# Fitting a helical minibinder to a DUF1285 protein

A protein surface that mixes oily and charged side chains sets a binder two chemical tasks at once. The binder must shield the oily groups from water, while leaving each charge either solvated or paired with a partner. Here the surface belongs to a DUF1285 domain-containing protein from Permianibacter, and the binder is a helical protein of 77 residues.

Target sequence, possibly a single domain: MSNEKLEALSARLGQAGRDSRNWSPSHCGDIDIRIDRDGQWHYLDSPIQRLELVKLFASVLRFEEGEYFLVTPVEKLRIQVEDAPFLIADADLLAEGQPEQRVQMKTTLGEVFELDAEHPIKMLGEGDETKPYAHVRDGLWGLLSRPCYYRLVEQVETLPDQEDQYGLFSRGLWFRLL

Starting binder: MSEEEVLEVLADFIEEYIERRLEEGGYDEEEYRALVALALVSQAVEAGDYEEAERFLREGPRNHEEVERVFREALRR

Modelled complex:
């Protein structure tokens, strides 16, 4: 790359930056980013392959009025989410069988939480399309991956008077999984 | 070298810069948002969306300072 072309590009970028210095942070736009049903991030239908970039994007992800945004210094950029913004691929029972039992969950991006009142699980959808979701943070939900869900289902209990409900206790609360 | 080829080289430097800054840690929210703007440049270049990559570079007030530092480093090579 020639130094002349680098300097010309740098001069153009410097000029543009000065021209935008009054930019409002509340500006709203769109970007062709999509989180698919498996939690994979895409730009223009091409997978974003570097996990650290995906984690960085997720760190500024916001859910507002039914829509998802990435927040930059100059604008909020609307993105598309096909199902849930997070995929939960790991779940473990801590202190299994004890009163202090906790169901710990982990997203594919490294978010870790336990099922409790702040992080409930919800079974959403109708009939055969019912899917398990858990609240991760700030109105952002994660879909449990099929392997993760089936492993949890293998450990479910019943309540004495609830013959058709199967679930798990976490931090003293009951969460239905079936 | 075309502008597209310059943007490709810039994207490589941006990715290295971001990785280093994330390893250093200690950022506030404004710096994370600025890093996101740089990451969008890199991702747009990777997808061949050079017009959008240039827009992100031009329109981020913090971006031009970081990009100019990256360019100055590249020019010293």
């Amino acid at each position: 790359m020639s130094n002349e072309k680098l300097e010309a590009l740098s001069a153009r970028l410097g000029q543009a930056g000065r021209d935008s210095r009054n930019w409002s942070p509340s500006h709203c736009g769109d970007i062709d980013i999509r989180i698919d049903r498996d939690g994979q991030w895409h730009y223009l239908d091409s997978p974003i392959q570097r996990l650290e970039l995906v984690k960085l994007f997720a760190s500024v992800l916001r859910f507002e009025e039914g829509e998802y945004f990435l927040v930059t210094p100059v604008e909020k950029l609307r993105i598309q989410v096909e199902d849930a913004p997070f995929l939960i691929a790991d779940a473990d029972l801590l202190a299994e069988g004890q009163p202090e039992q906790r169901v710990q969950m982990k997203t594919t991006l490294g978010e870790v939480f336990e099922l409790d009142a702040e992080h409930p699980i919800k079974m959403l959808g109708e009939g055969d399309e019912t899917k398990p979701y858990a609240h991760v943070r700030d109105g952002l939900w994660g879909l449990l991956s099929r392997p993760c869900y089936y492993r949890l289902v293998e450990q479910v209990e019943t309540l004495p008077d609830q013959e058709d409900q199967y679930g798990l206790f976490s931090r003293g609360l009951w969460f239905r999984l079936l | 070298m075309s502008e597209e080829e310059v943007l490709e080289v810039l994207a490589d430097f941006i990715e290295e810069y971001i990785e280093r800054r994330l390893e250093e840690g200690g950022y506030d929210e404004e710096e994370y948002r600025a890093l996101v703007a740089l990451a969008l440049v890199s991702q747009a270049v990777e997808a061949g969306d050079y017009e959008e990559a240039e827009r992100f570079l031009r329109e981020g007030p913090r971006n031009h300072e970081e990009v100019e530092r990256v360019f100055r480093e590249a020019l010293r090579r």

None of these binders has been made or tested, so all structures and binding effects are computed. At the start, binder Val36 rests on target Phe57, and binder Gln43 on target Ile48. Each variant carries mutations in the binder and is compared with the parent, the best design up to that point.

## Around the binder's four helices

Q: Is valine 67 to histidine likely to strengthen binding?

A: No, it probably weakens it. Val67, in helix 4, has no stable contact with the target, and the histidine variant cannot be placed with confidence. A larger, polar ring might disturb the binder's own packing, but the contacts offer no explanation.

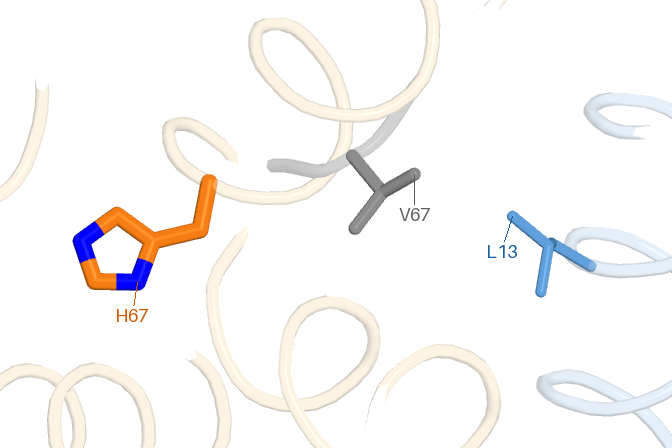
Valine 67 to histidine, overlaid on the parent's pose near target Leu13, with the old side chain gray, the new one orange and target residues blue. Throughout, dashed lines are the polar contacts of just the one model drawn; the text follows the consensus of the predictions, so the two can differ.

Q: What would you expect from glutamate 3 to tryptophan together with glutamate 54 to tyrosine?

A: Expect roughly unchanged binding. The pose shifts, but neither position, in helix 1 or helix 3, holds a steady contact before or after. The new aromatic rings apparently find nothing to cover, and the parent stays.

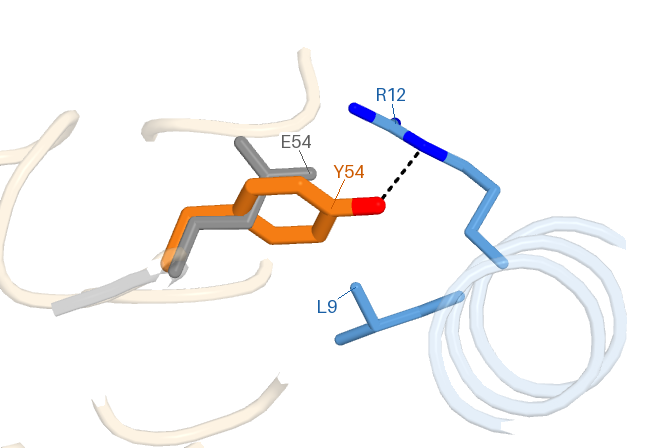
Glutamate 54 to tyrosine, with target Leu9 and Arg12.

Q: How is the thermodynamic favourability of binding affected by aspartate 49 to serine plus leucine 75 to aspartate?

A: It is predicted to fall sharply. Neither loop residue Asp49 nor Leu75 in helix 4 has a lasting target contact in this parent, yet the variant has no reliable pose. Replacing a helical leucine with a charge could unsettle the fold, although the two mutations cannot be judged separately.

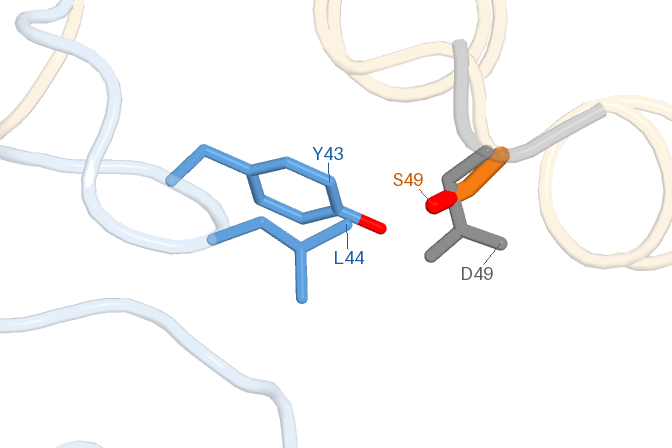
Aspartate 49 to serine, overlaid on the parent's pose, with target Tyr43 and Leu44.

Q: Is glutamate 19 to leucine, paired with alanine 39 to isoleucine, likely to strengthen binding?

A: No, it probably weakens it greatly. In the parent, Glu19 in helix 1 does not engage the target, and Ala39 in helix 2 just grazes target Leu53. The variant yields no trustworthy pose. A branched isoleucine may be too bulky where a methyl group sat, but the leucine could also be responsible.

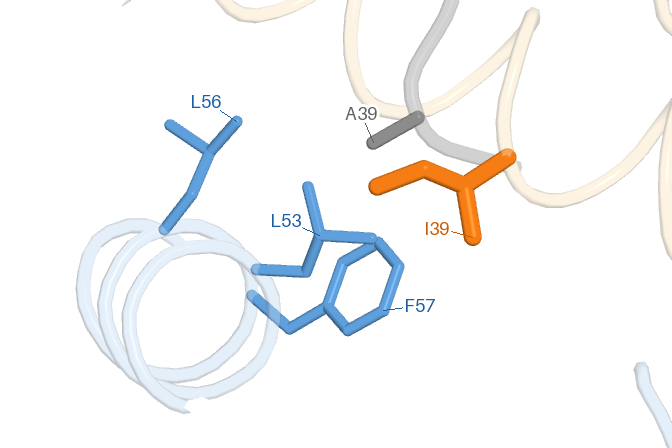
Alanine 39 to isoleucine, overlaid on the parent's pose, with target Leu53, Leu56 and Phe57.

## Near target Arg50 and Tyr43

Q: What would you expect from glutamate 15 to aspartate?

A: Expect much stronger binding, probably. Glu15 in helix 1 has no steady partner, whereas Asp15 forms a salt bridge with target Arg50. The pose shifts, and two more contacts appear: binder Glu46 also pairs with Arg50, and binder Tyr32 settles against target Ser59. Since both acids carry the same charge, the shorter side chain seems to be what allows this arrangement. The variant becomes the parent.

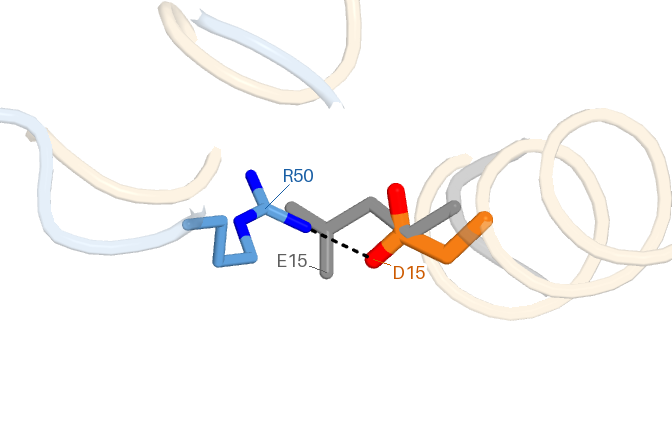
Glutamate 15 to aspartate, with target Arg50.

Q: How does glutamate 52 to aspartate affect the favourability of binding?

A: It goes down in the prediction. Either acid at this helix 3 position only brushes target Tyr43. The pose moves, however, and binder Arg33 and Pro61 lose their contacts with target Val71 and Val74, respectively. Aspartate supports a helix less well than glutamate, so the effect may be indirect. Glu52 stays.

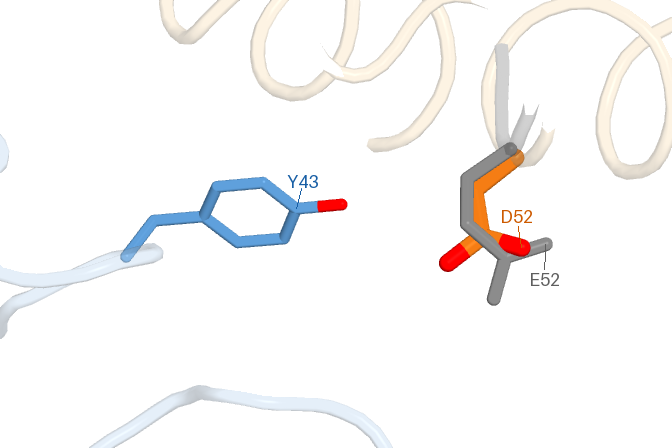
Glutamate 52 to aspartate near target Tyr43, with the parent overlaid on the new pose.

Q: Is proline 61 to leucine likely to strengthen binding?

A: Yes, likely. Pro61 in helix 3 lies against target Val74, while Leu61 has no stable contact in the shifted pose. Binder Arg33 also leaves target Val71. These losses do not explain a gain, and the previous variant loses the same contacts with the opposite result. Leucine restores a backbone hydrogen-bond donor, which may help the helix. Leu61 is carried forward.

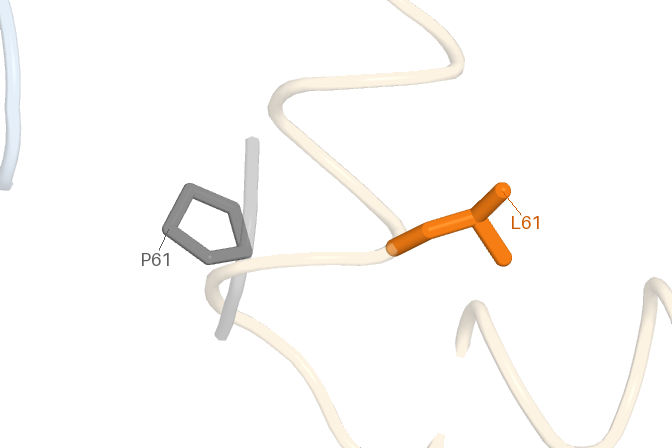
Proline 61 to leucine, with the parent overlaid on the new pose and no target residue near enough to draw.

Q: What would you expect from alanine 47 to serine combined with arginine 55 to asparagine?

A: Expect about the same binding. At the end of helix 2, serine lies against target Tyr43 just as alanine does. In helix 3, Asn55 gives up the salt bridge that Arg55 makes with target Glu75. That bridge appears dispensable, unless the serine compensates for it. Neither mutation is kept.

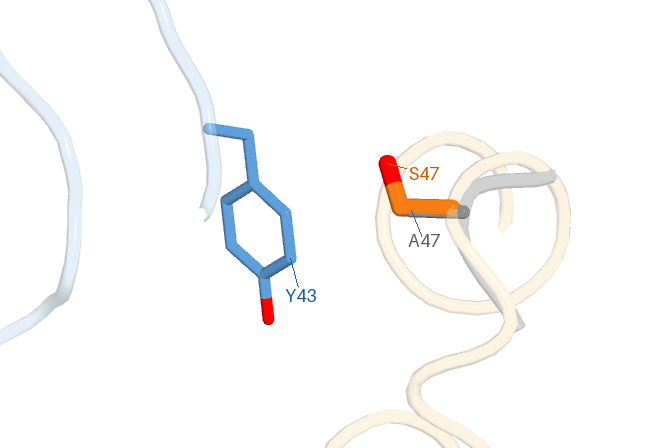
Alanine 47 to serine near target Tyr43, with the parent overlaid on the new pose.

## Along target Leu53, Leu56 and Phe57

Q: How is the favourability of binding affected by isoleucine 18 to leucine?

A: It is predicted to stay about level. Ile18 in helix 1 sits against target Leu53, which Leu18 meets only lightly. The two side chains are equal in size and both oily, so their exact branching seems to matter little here. The parent keeps isoleucine.

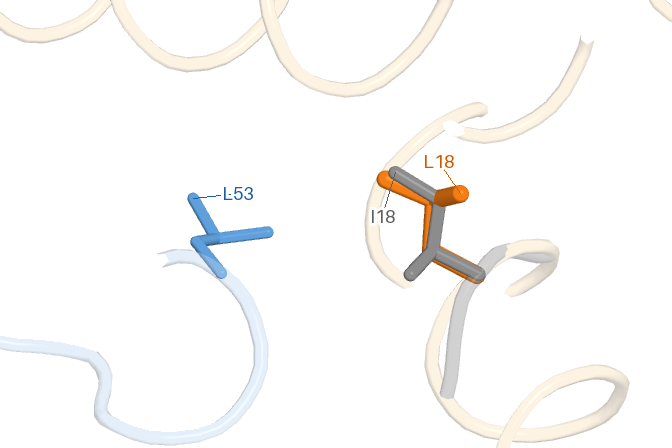
Isoleucine 18 to leucine near target Leu53, with the parent overlaid on the new pose.

Q: Is leucine 22 to alanine, together with alanine 39 to proline, likely to strengthen binding?

A: No, it probably weakens it severely. In the parent, Leu22 in helix 1 skims target Glu52 and Leu56, and Ala39 now nestles against target Phe57. The variant has no dependable pose. Proline in the middle of helix 2 could kink the backbone facing the target, though the lost leucine may contribute too.

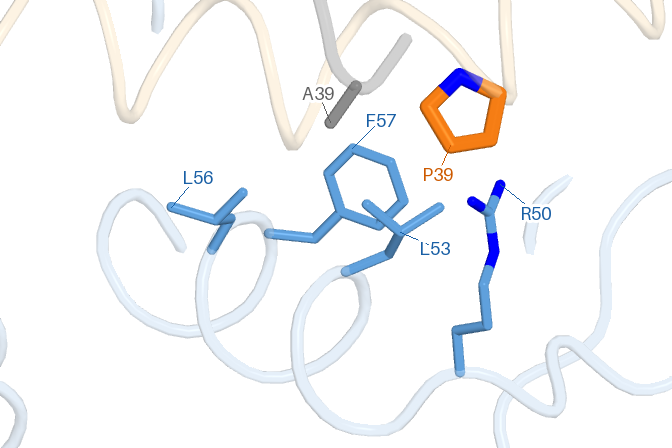
Alanine 39 to proline, overlaid on the parent's pose, with target Arg50, Leu53, Leu56 and Phe57.

Q: What would you expect from glutamate 29 to leucine?

A: Expect weaker binding, likely. Glu29, early in helix 2, has no regular target partner. Leu29 reaches target Phe57, Leu70, Thr72, Glu75 and Leu77, but does so in a different pose. The new oily side chain may draw the binder into a poorer overall fit, however well surrounded it is itself. Glu29 stays.

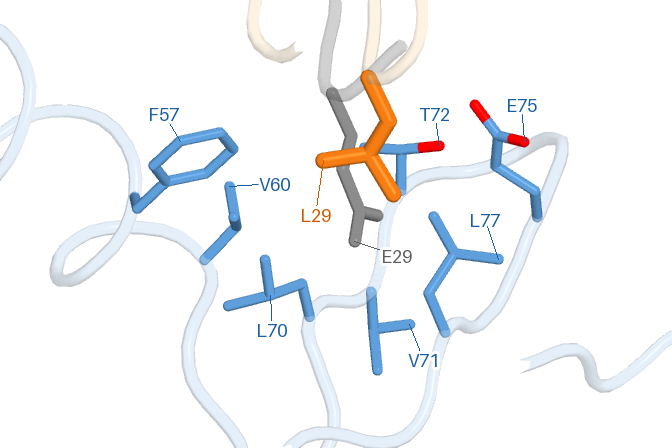
Glutamate 29 to leucine, with the parent overlaid on the new pose, among target Phe57, Val60, Leu70, Val71, Thr72, Glu75 and Leu77.

Q: How do arginine 33 to phenylalanine and leucine 35 to phenylalanine together affect the favourability of binding?

A: It goes up, by prediction. Both positions are in helix 2. Arg33 contacts target Pro73, whereas Phe33 covers target Val60 and Thr72 as well. Phe35 keeps the leucine's contact with target Leu56. Flat, uncharged rings plausibly suit these largely nonpolar surfaces, but neither mutation is tried alone, so the credit belongs to the pair. Both enter the parent.

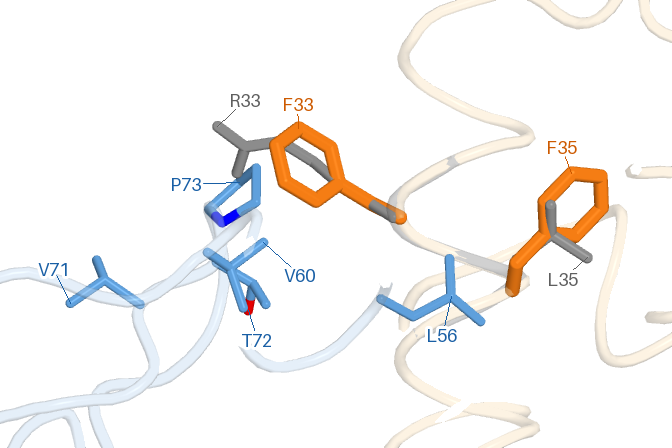
Arginine 33 and leucine 35 to phenylalanine, with the parent overlaid on the new pose, beside target Leu56, Val60, Val71, Thr72 and Pro73.

## Where polar and nonpolar surfaces meet

Q: Is aspartate 15 to asparagine likely to strengthen binding?

A: No, it is probably neutral. Asn15 still lies against target Arg50, but without the salt bridge of Asp15. Asparagine matches aspartate in length, which supports the idea that a short polar side chain matters more here than charge. Asp15 is retained.

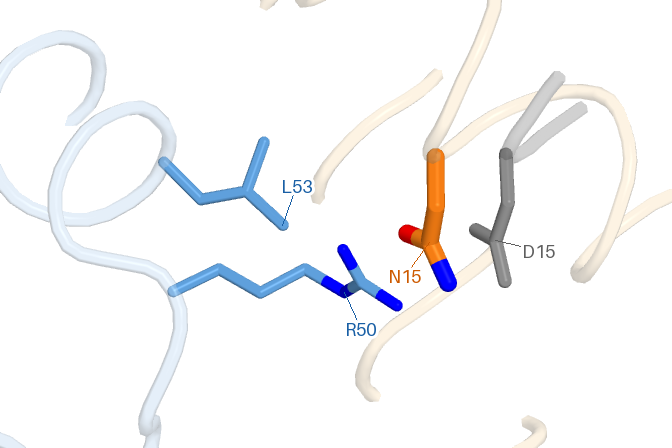
Aspartate 15 to asparagine, with target Arg50 and Leu53.

Q: What would you expect from valine 36 to glutamate?

A: Expect far weaker binding. Val36 in helix 2 now presses against target Leu56 and Val60, and with glutamate no convincing pose emerges. A carboxylate there would have to shed water beside hydrocarbon groups that cannot balance its charge, a likely reason for the loss.

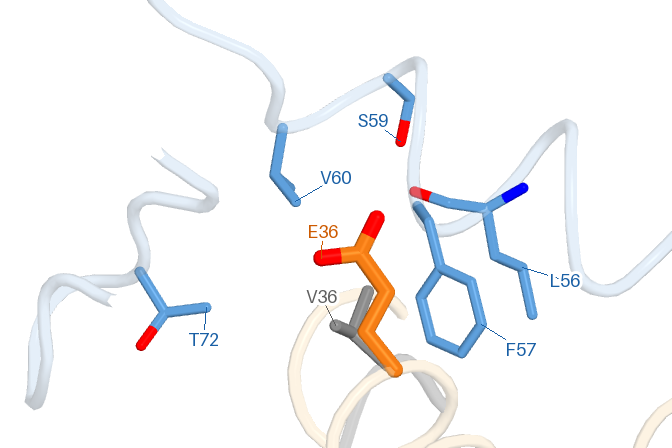
Valine 36 to glutamate, overlaid on the parent's pose, with target Leu56, Phe57, Ser59, Val60 and Thr72.

Q: How is the favourability of binding affected by glutamine 43 to asparagine?

A: It is essentially unaffected in the prediction. Binder Gln43, in helix 2, contacts target Tyr43 and Ile48. The shorter Asn43 keeps the tyrosine and trades Ile48 for target Phe57. Either neutral amide appears to fit, and glutamine stays.

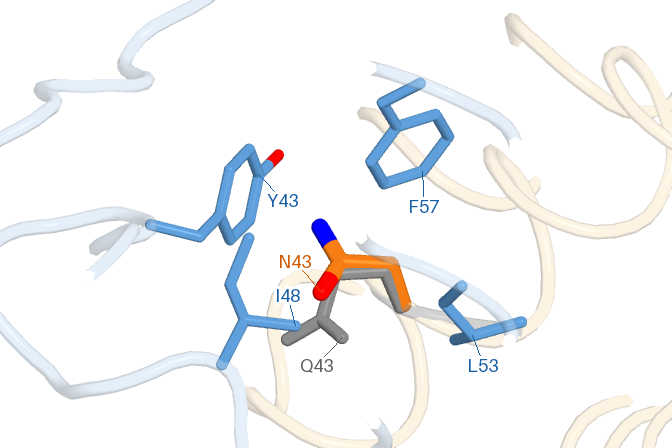
Glutamine 43 to asparagine, with the parent overlaid on the new pose, beside target Tyr43, Ile48, Leu53 and Phe57.

Q: Is tyrosine 32 to serine, along with glutamate 46 to glutamine, likely to strengthen binding?

A: No, it probably weakens it a great deal. Tyr32 lies across target Leu56 and Ser59 and hydrogen-bonds to the latter, while Ser32 hardly reaches Leu56. Further along helix 2, Gln46 loses the salt bridge between Glu46 and target Arg50. Either loss could account for the drop, and this variant cannot tell them apart.

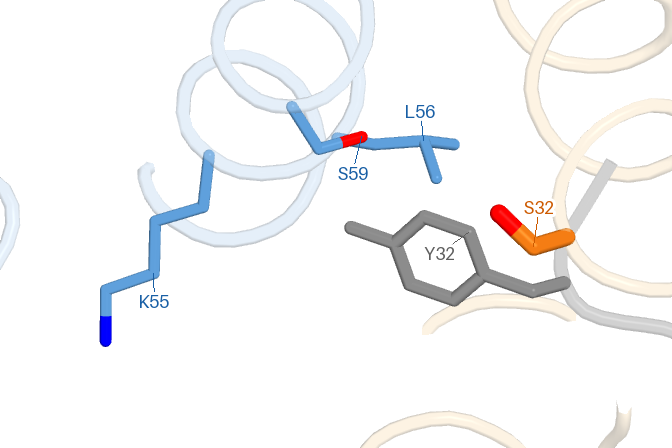
Tyrosine 32 to serine, with target Lys55, Leu56 and Ser59.

Q: What would you expect from glutamate 54 to tyrosine, this time alone?

A: Expect little change in binding. In the current parent, Glu54 forms a salt bridge with target Arg12. Tyr54 exchanges that for a contact with target Leu9, and the two interactions may be of similar value. Glu54 remains.

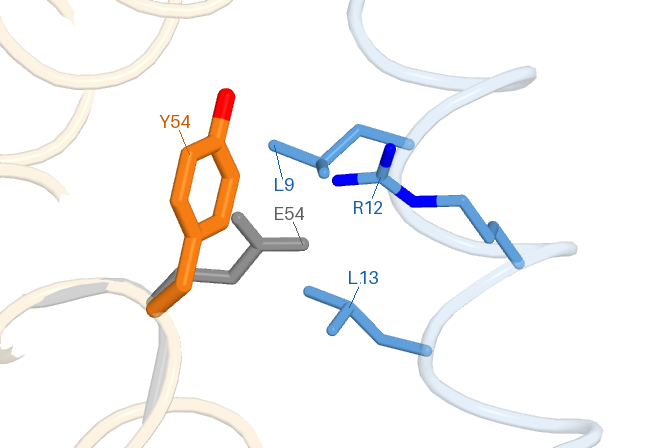
Glutamate 54 to tyrosine, with target Leu9, Arg12 and Leu13.

Q: How does alanine 39 to lysine affect the favourability of binding?

A: It is predicted to drop steeply. Ala39 contacts target Phe57, while Lys39 spreads over target Leu53, Leu56 and Phe57, and binder Leu40 gains a contact with target Leu77. The extra contact probably comes at the cost of crowding a long, charged side chain into an oily patch. The isoleucine and proline variants, each with a second mutation, also fit the view that this position needs a small, helix-friendly residue.

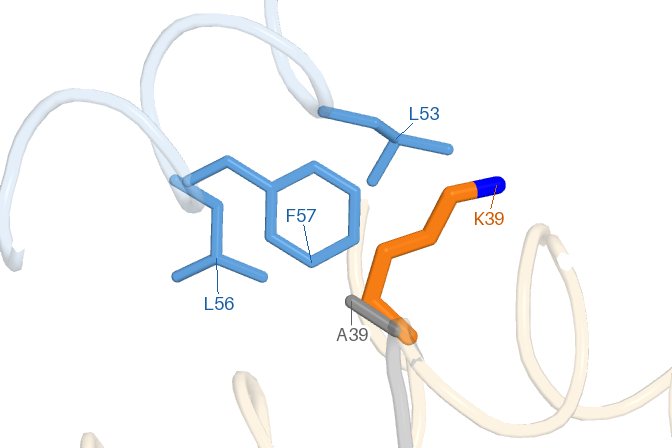
Alanine 39 to lysine, with the parent overlaid on the new pose, beside target Leu53, Leu56 and Phe57.

## The whole interface

The best design carries glutamate 15 to aspartate, arginine 33 to phenylalanine, leucine 35 to phenylalanine and proline 61 to leucine. It is predicted to bind much better than the starting binder, and its interface is modelled with confidence.

Final binder: MSEEEVLEVLADFIDEYIERRLEEGGYDEEEYFAFVALALVSQAVEAGDYEEAERFLREGLRNHEEVERVFREALRR

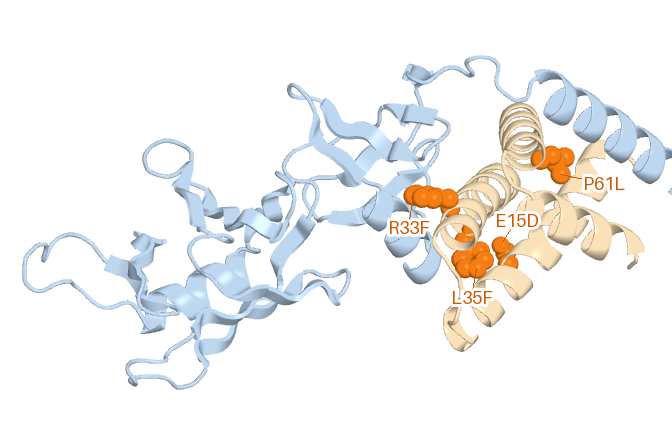
The final complex, with the target pale blue, the binder pale orange and side chains that differ from the start as orange spheres.

## What this target wants from a binder

The predictions favor a nonpolar face on helix 2, laid over target Leu56, Phe57 and Val60. Its centre needs a compact oily residue at binder position 36 and a small one, alanine, at 39. Around these, the preferred design has phenylalanines at 33 and 35, supported as a pair, and Tyr32 reaching target Ser59.

Beside target Arg50, the predictions favor a short aspartate or asparagine at binder position 15. Binder Glu46 pairs with the same arginine and is best kept along with Tyr32. Position 61 favors leucine over proline. In the final model, binder Leu57, Leu61, Phe71 and Leu75 also cover the target helix running from Leu6 to Leu13, though their separate contributions are unknown. Positions 18, 43 and 54 tolerate the alternatives tried.

The predictions argue against charges at binder positions 36 and 39, and probably against bulk or proline at 39. They also disfavor leucine at 29, aspartate at 52 and histidine at 67. Added contacts help little when they bury a charge or pull the binder into a poorer pose.